The target was a DUF5082 domain-containing protein from Streptococcus: MGKKEIAGRIAYYEGQTAVVAGKIAALEAARQTLQGTDTSVEYTLESHETIKATHHLAGTPYLEMTNAEEDIVSQMEKYFQDQKDFFLEEIASKLSHYNLTLDSYSRSLTSLRNSLALAE

The starting design was a 71-residue minibinder: RRPRHFALDDSERVRSWGRQLRGYGRAGRARAAAARRSARSLASAFKEAVDHLDVEISERDRRNLEYIISQ

A model of the two together, with the target as the first chain:
């Protein structure tokens, strides 16, 4: 392989390294956004002190509503968390693949740069 | 171990739970509203992630994701 051809392959792999590095950066940004996304359905309408102080207005329906409502909220929060965890796992898998690709490109570039030095 | 579906595309399940919560009065309606905001935030984050993944996604799943985001 001639010196000009080796230099061309070096330029190709350097370009591909930049492309993959850009994909890694984009996935890391997406992961940070996803990790920071709240999966809680919990909402406090009033302070807990106010609710306790007026408990006679909330009575039995409020207590029953808490138990049955909690079951639905738990199902929703688990569903959202499971989906979040699934996507985080997919991102981690893709990042691992891209980092292995970068390692492969790095080894190819080392070999090509050594060959270039010998080709004179 | 790689199911092809994305459960976020199941917007009907989230809506059903929202309808159930609204049946529990003021607290339930507030929680349904909070759930709707969480679903929208997750759908937006998922869409950004999907745009950078080489993961096959069906046209139906993509439509459902975009529908949730538009709510």
């Amino acid at each position: 392989m001639g010196k000009k051809e080796i230099a061309g392959r070096i330029a190709y792999y350097e370009g591909q390294t930049a492309v993959v590095a850009g994909k890694i950066a984009a996935l890391e940004a997406a992961r940070q956004t996803l990790q920071g996304t709240d999966t809680s359905v919990e909402y406090t309408l009033e302070s807990h002190e106010t609710i306790k102080a007026t408990h006679h207005l909330a009575g039995t329906p409020y207590l029953e509503m808490t138990n049955a409502e909690e079951d639905i909220v738990s199902q929703m929060e688990k569903y959202f968390q499971d989906q979040k965890d699934f996507f985080l796992e997919e991102i981690a898998s893709k990042l691992s693949h891209y980092n292995l690709t970068l390692d492969s490109y790095s080894r190819s570039l080392t070999s090509l740069r050594n060959s270039l030095a010998l080709a004179e | 171990r790689r199911p092809r579906h994305f459960a976020l595309d199941d917007s009907e399940r989230v809506r059903s739970w929202g309808r159930q919560l609204r049946g529990y009065g003021r607290a339930g309606r507030a929680r349904a509203a909070a759930a709707r905001r969480s679903a929208r935030s997750l759908a937006s984050a998922f869409k950004e992630a999907v745009d950078h993944l080489d993961v096959e996604i069906s046209e139906r799943d993509r439509r459902n994701l975009e529908y949730i985001i538009s709510q």

The site was largely helical, with a loop running from target Thr37 to Tyr43. The binder's first helix lay against target Ile72, Met76 and Tyr79, while its second ran past that loop and target Phe80 toward Phe87 and Leu27. All structures and binding effects here, however plausible, were computed rather than measured. Each mutant was compared with the template, meaning the best design so far.

## Mutant 1: S38T

S38T greatly enhanced predicted binding and entered the template. Binder Ser38, in the second helix, had touched target Phe80 and hydrogen-bonded to the backbone of target Ser40. Threonine kept both interactions and also met target Thr39, so its extra methyl probably filled space beside the loop.

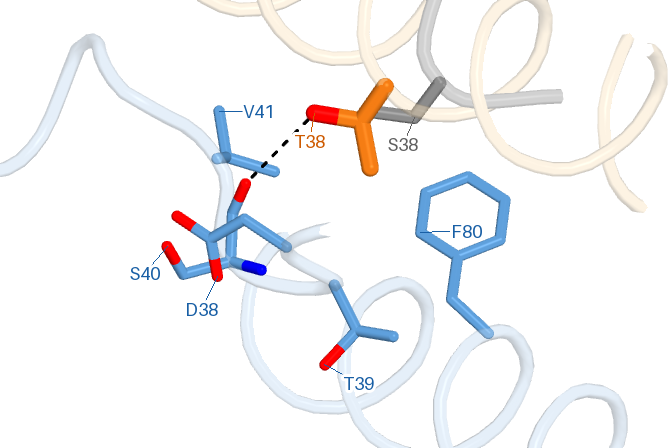
S38T, with the old side chain gray, the new one orange, and target residues including Thr39, Ser40 and Phe80 blue. In every panel, a dashed line is a polar contact in that particular model; some don't hold up in repeat predictions, and the text doesn't count them.

## Mutant 2: R26P

According to the model, R26P likely had little effect on binding, and the template stood. Neither residue at this second-helix position held a lasting contact with the target. Proline often disrupts helices, but may have been tolerated so near the start of one.

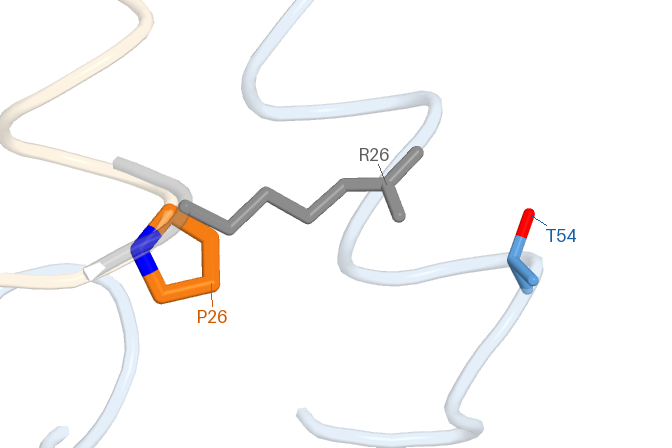
R26P, shown with target Thr54.

## Mutant 3: E48G

E48G brought no appreciable predicted gain or loss and was not kept. Binder Glu48, in the second helix, had rested against target Ala30, which glycine only grazed. That packing apparently counted for little.

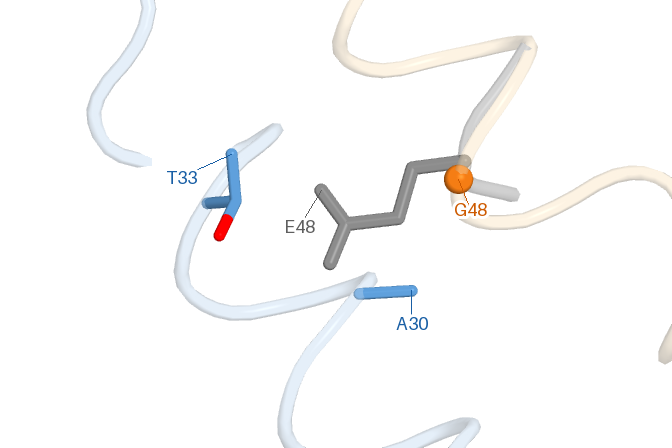
E48G, shown with target Ala30 and Thr33.

## Mutant 4: T38R

With T38R, predicted binding was diminished. Arginine retained the interactions with target Ser40 and Phe80 and formed a salt bridge to target Asp38, but gave up target Thr39. A compact fit against the loop seemed worth more than the charge pair, and threonine stayed.

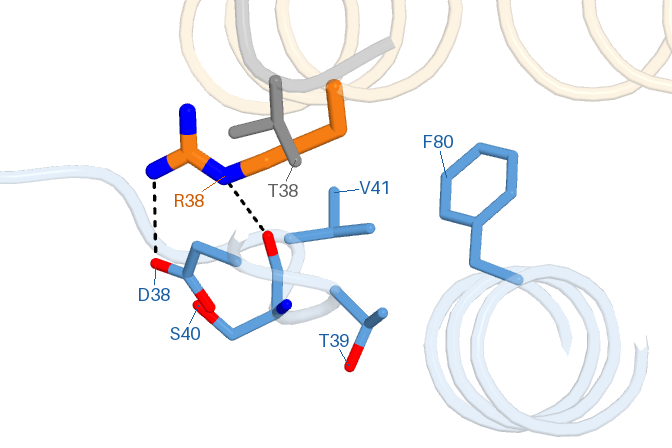
T38R, with target Asp38, Thr39, Ser40 and Phe80.

## Mutant 5: F46Y

The model suggested that F46Y left binding about the same, so it was set aside. Binder Phe46, in the second helix, had nestled among target Leu34, Gln83, Lys84 and Phe87, whereas tyrosine held only Phe87. The contacts did not explain why this cost so little.

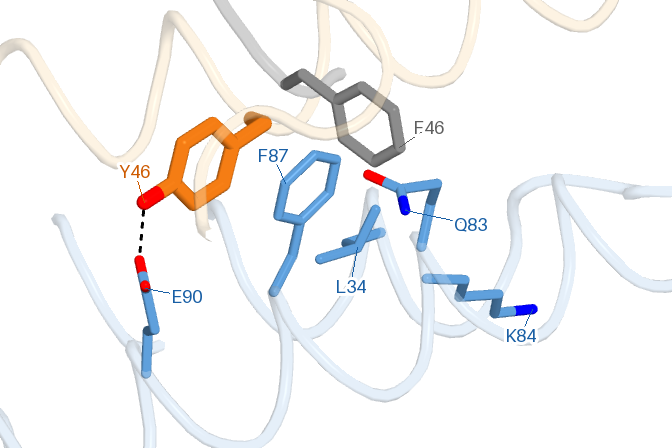
F46Y, with target Leu34, Gln83, Lys84 and Phe87.

## Mutant 6: L21R

L21R was a large predicted regression from the template. Binder Leu21, in the first helix, had lain against target Ile72 and Val73. Arginine kept only Ile72, while binder Val14 and Trp17 lost target Tyr79 and Gln75, respectively. A charge on this hydrophobic patch probably unsettled the helix's seating.

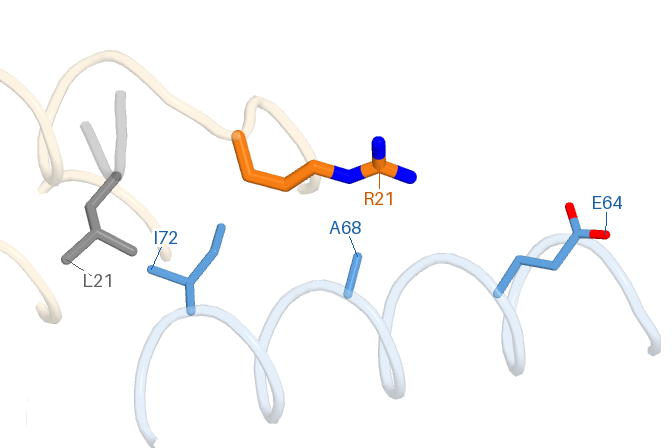
L21R, with the old binder overlaid on the new pose beside target Glu64, Ala68 and Ile72.

## Mutant 7: R26L

Modelled binding was essentially unaffected by R26L, and the template stood. Leucine reached target Ile51, where binder Arg26 had lacked a regular partner. Together with the proline result, this suggested a peripheral position.

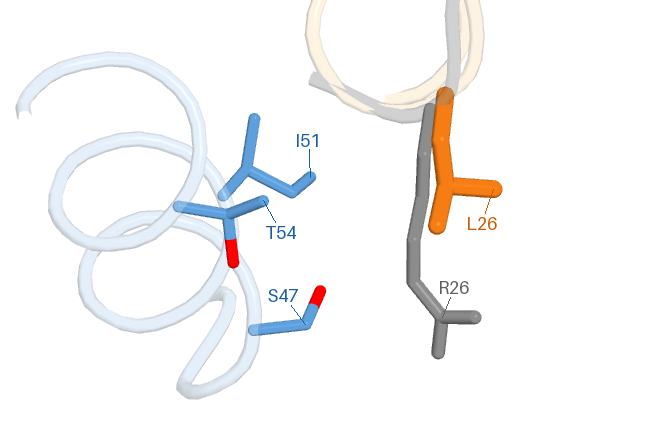
R26L, with target Ser47, Ile51 and Thr54.

## Mutant 8: A7V

By the model's account, A7V likely made little difference, and it was not adopted. Binder Ala7, in the N-terminal loop, had touched target Gln83 and bonded to it through its own backbone. Valine made backbone hydrogen bonds to target Tyr79 and Gln83, a kind of contact that needs no particular side chain.

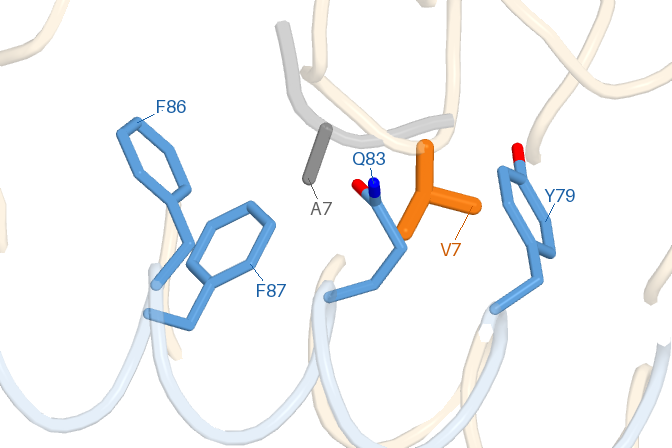
A7V, with target Tyr79, Gln83, Phe86 and Phe87.

## Mutant 9: L53F

L53F came out roughly level with the template in predicted binding, and leucine stayed. Late in the binder's second helix, phenylalanine preserved leucine's contacts with target Leu27, Phe87 and Ile91, though not Glu90. Either hydrophobic side chain seemed adequate for this patch.

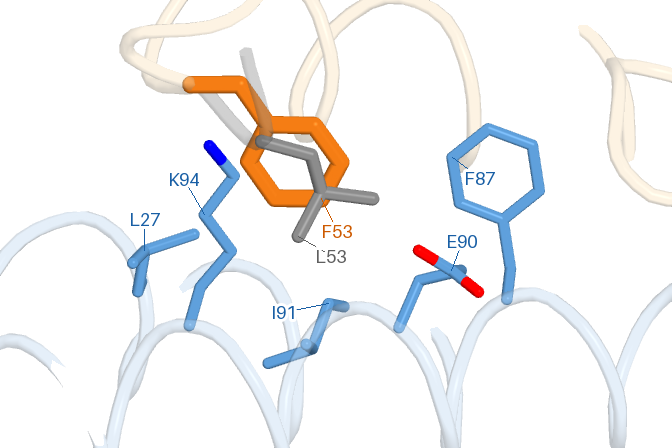
L53F, with target Leu27, Phe87, Glu90 and Ile91.

## Mutant 10: L8N

L8N left computed binding much as it was and was not carried forward. Binder Leu8, in the N-terminal loop, had leaned on target Tyr79 and Gln83, while asparagine found no stable partner. That packing was apparently dispensable.

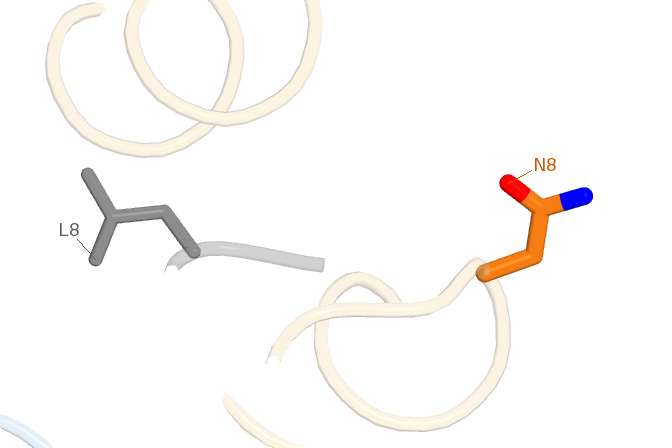
L8N, with the old binder overlaid on the new pose and no target residue near enough to draw.

## Mutant 11: H52A

The model indicated that H52A likely enhanced binding, and it joined the template. Like histidine, alanine at this second-helix position touched target Ala26 and Leu27. Nearby, binder Glu48 gained hydrogen bonds to target Thr33 and the Ala30 backbone, and binder Ala49 met target Phe87. The smaller side chain may have let the helix settle closer.

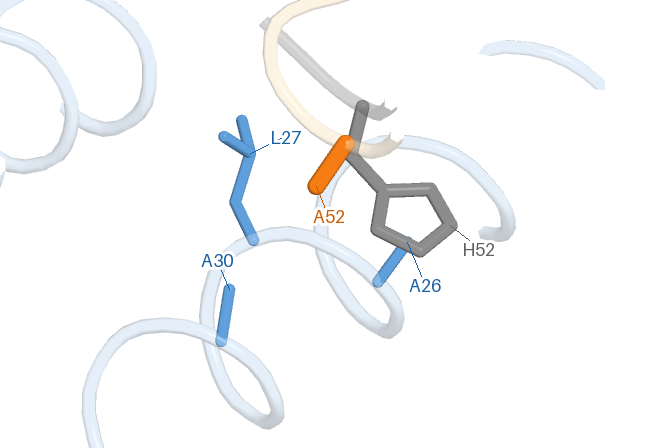
H52A, with target Ala26, Leu27 and Ala30.

## Mutant 12: F46Y

F46Y, now on the template carrying Ala52, was a predicted step backward. Tyrosine kept phenylalanine's packing with target Leu34, Gln83, Lys84 and Phe87 and hydrogen-bonded to the Lys84 backbone, but binder Ala7 lost its bond to target Gln83. Perhaps a more closely seated helix accommodated the hydroxyl less easily than the earlier template had.

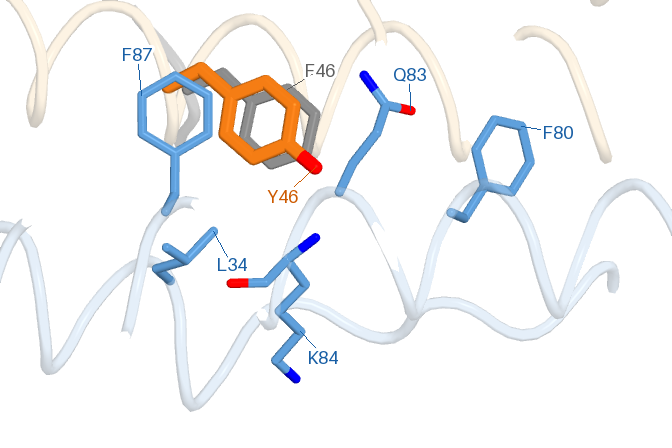
F46Y, with target Leu34, Phe80, Gln83, Lys84 and Phe87.

## Mutant 13: A52S

A52S weakened predicted binding, so alanine stayed. Serine still touched target Ala26 and Leu27 and added a hydrogen bond to the Ala26 backbone, while binder Glu48 lost its bond to target Ala30. With histidine also behind alanine, this spot appeared to prefer something both small and nonpolar.

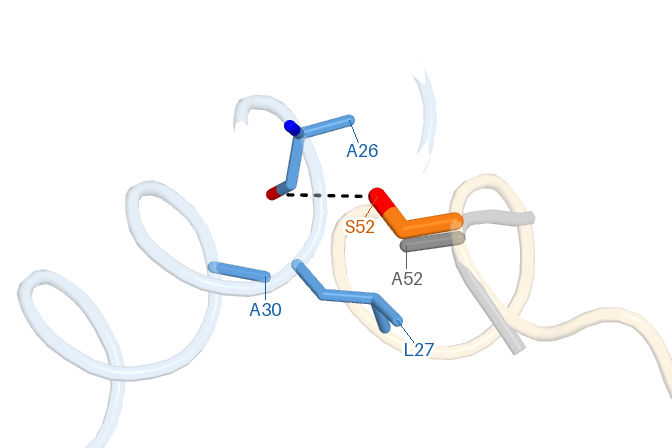
A52S, with target Ala26, Leu27 and Ala30.

## Mutant 14: A35L

Going by the model, A35L likely diminished binding, and it was dropped. Binder Ala35, in the second helix, had fitted against target Val41 and Met76. Leucine exchanged Val41 for target Phe80, which binder Ala39 no longer reached. The added bulk probably disturbed a tight fit.

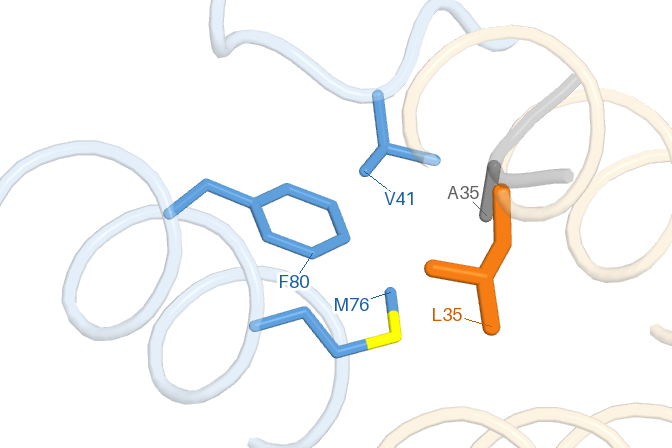
A35L, with target Val41, Met76 and Phe80.

## Mutant 15: W17F

W17F fell behind the template in predicted binding. Binder Trp17, in the first helix, had spanned target Ile72, Gln75, Met76 and Tyr79. Phenylalanine covered only Gln75 and Met76, its smaller ring presumably unable to bridge the same length of target helix.

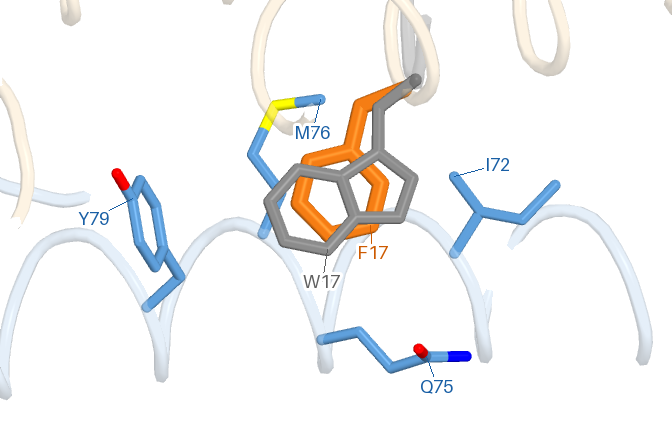
W17F, with target Ile72, Gln75, Met76 and Tyr79.

## Mutant 16: D9L

D9L strengthened predicted binding and was taken into the template. Binder Asp9, in the N-terminal loop, had made no persistent contact, but leucine lay against target Tyr79 and Phe80. Binder Leu8 also reached target Phe87, and binder Asp10 replaced Ala7 in backbone bonding to target Tyr79. Covering the aromatic patch with a nonpolar side chain probably drove the gain.

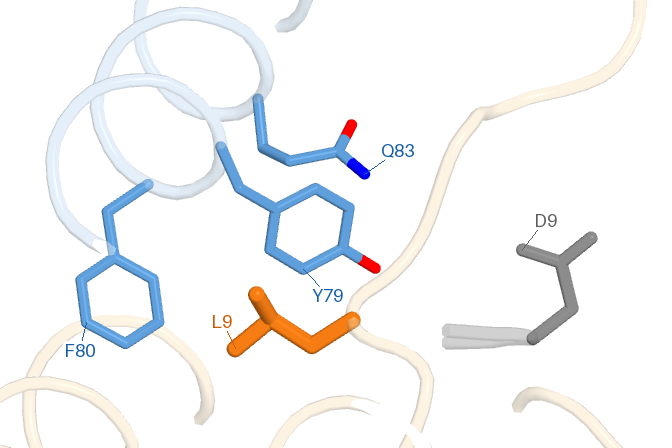
D9L, with the old binder overlaid on the new pose beside target Tyr79, Phe80 and Gln83.

## Mutant 17: A7N

In the model, A7N had no clear effect on binding, and alanine stayed. Binder Ala7 by now only brushed target Gln83, and asparagine restored a backbone hydrogen bond to it. As with valine, the side chain seemed to matter little.

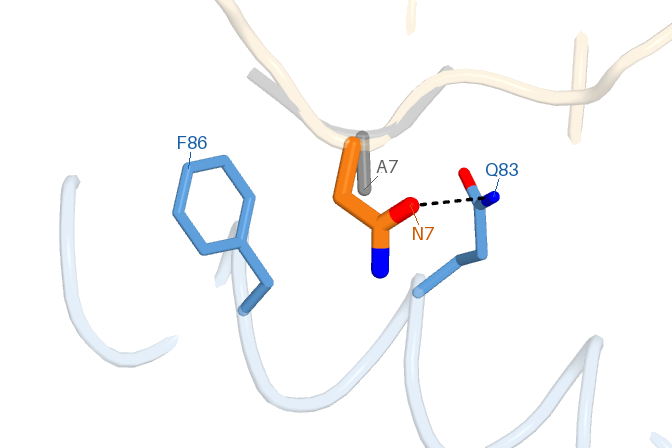
A7N, with target Gln83 and Phe86.

## Mutant 18: E48G

E48G, repeated on the updated template, was again a predicted near tie and was not kept. Glycine lost glutamate's hydrogen bond to target Thr33 and most of its contact with target Ala30. Binder Leu9 gained contacts with target Gln83, which may have compensated, though both tests suggested that binder Glu48 contributed little.

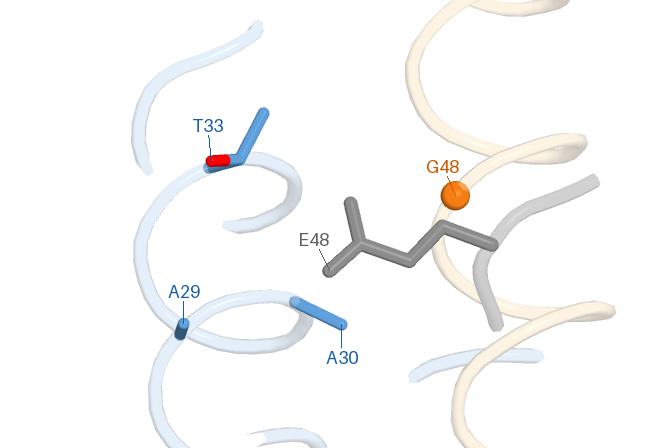
E48G, with target Ala29, Ala30 and Thr33.

## The design and its interface

The best design carried S38T, H52A and D9L and was predicted to bind far better than the start: RRPRHFALLDSERVRSWGRQLRGYGRAGRARAAAARRTARSLASAFKEAVDALDVEISERDRRNLEYIISQ

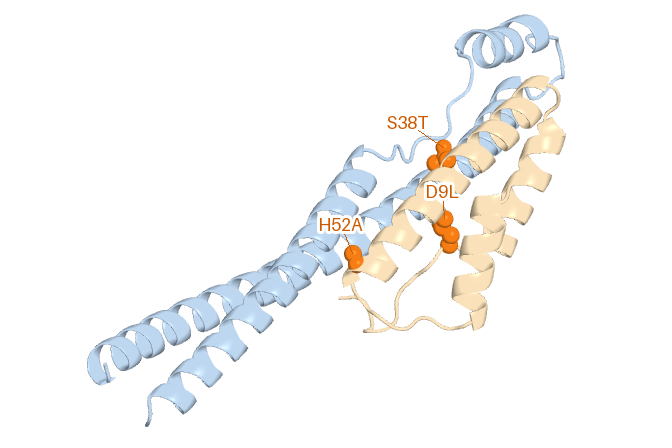
The whole final complex, with the target pale blue, the binder pale orange, and the side chains changed by D9L, S38T and H52A as orange spheres.

The predictions favored nonpolar side chains sized to each part of the site. In the binder's first helix, that meant the broad ring of Trp17 across target Ile72 to Tyr79, and binder Leu21 on target Ile72. In its N-terminal loop, Leu9 covered target Tyr79 and Phe80. Its second helix did best with compact Thr38 against the target loop, small Ala35 and Ala52 at close approaches, and Phe46 between target Leu34 and Phe87. Leucine or phenylalanine served at binder position 53, and positions 7, 8, 26 and 48 tolerated the changes tried.

Above all, the predictions argued against arginine at binder position 21. They also disfavored arginine at 38, more bulk at 35, a smaller ring at 17, polar residues at 52 and, once Ala52 was present, tyrosine at 46. An added hydrogen bond or salt bridge was no reliable substitute for a close fit.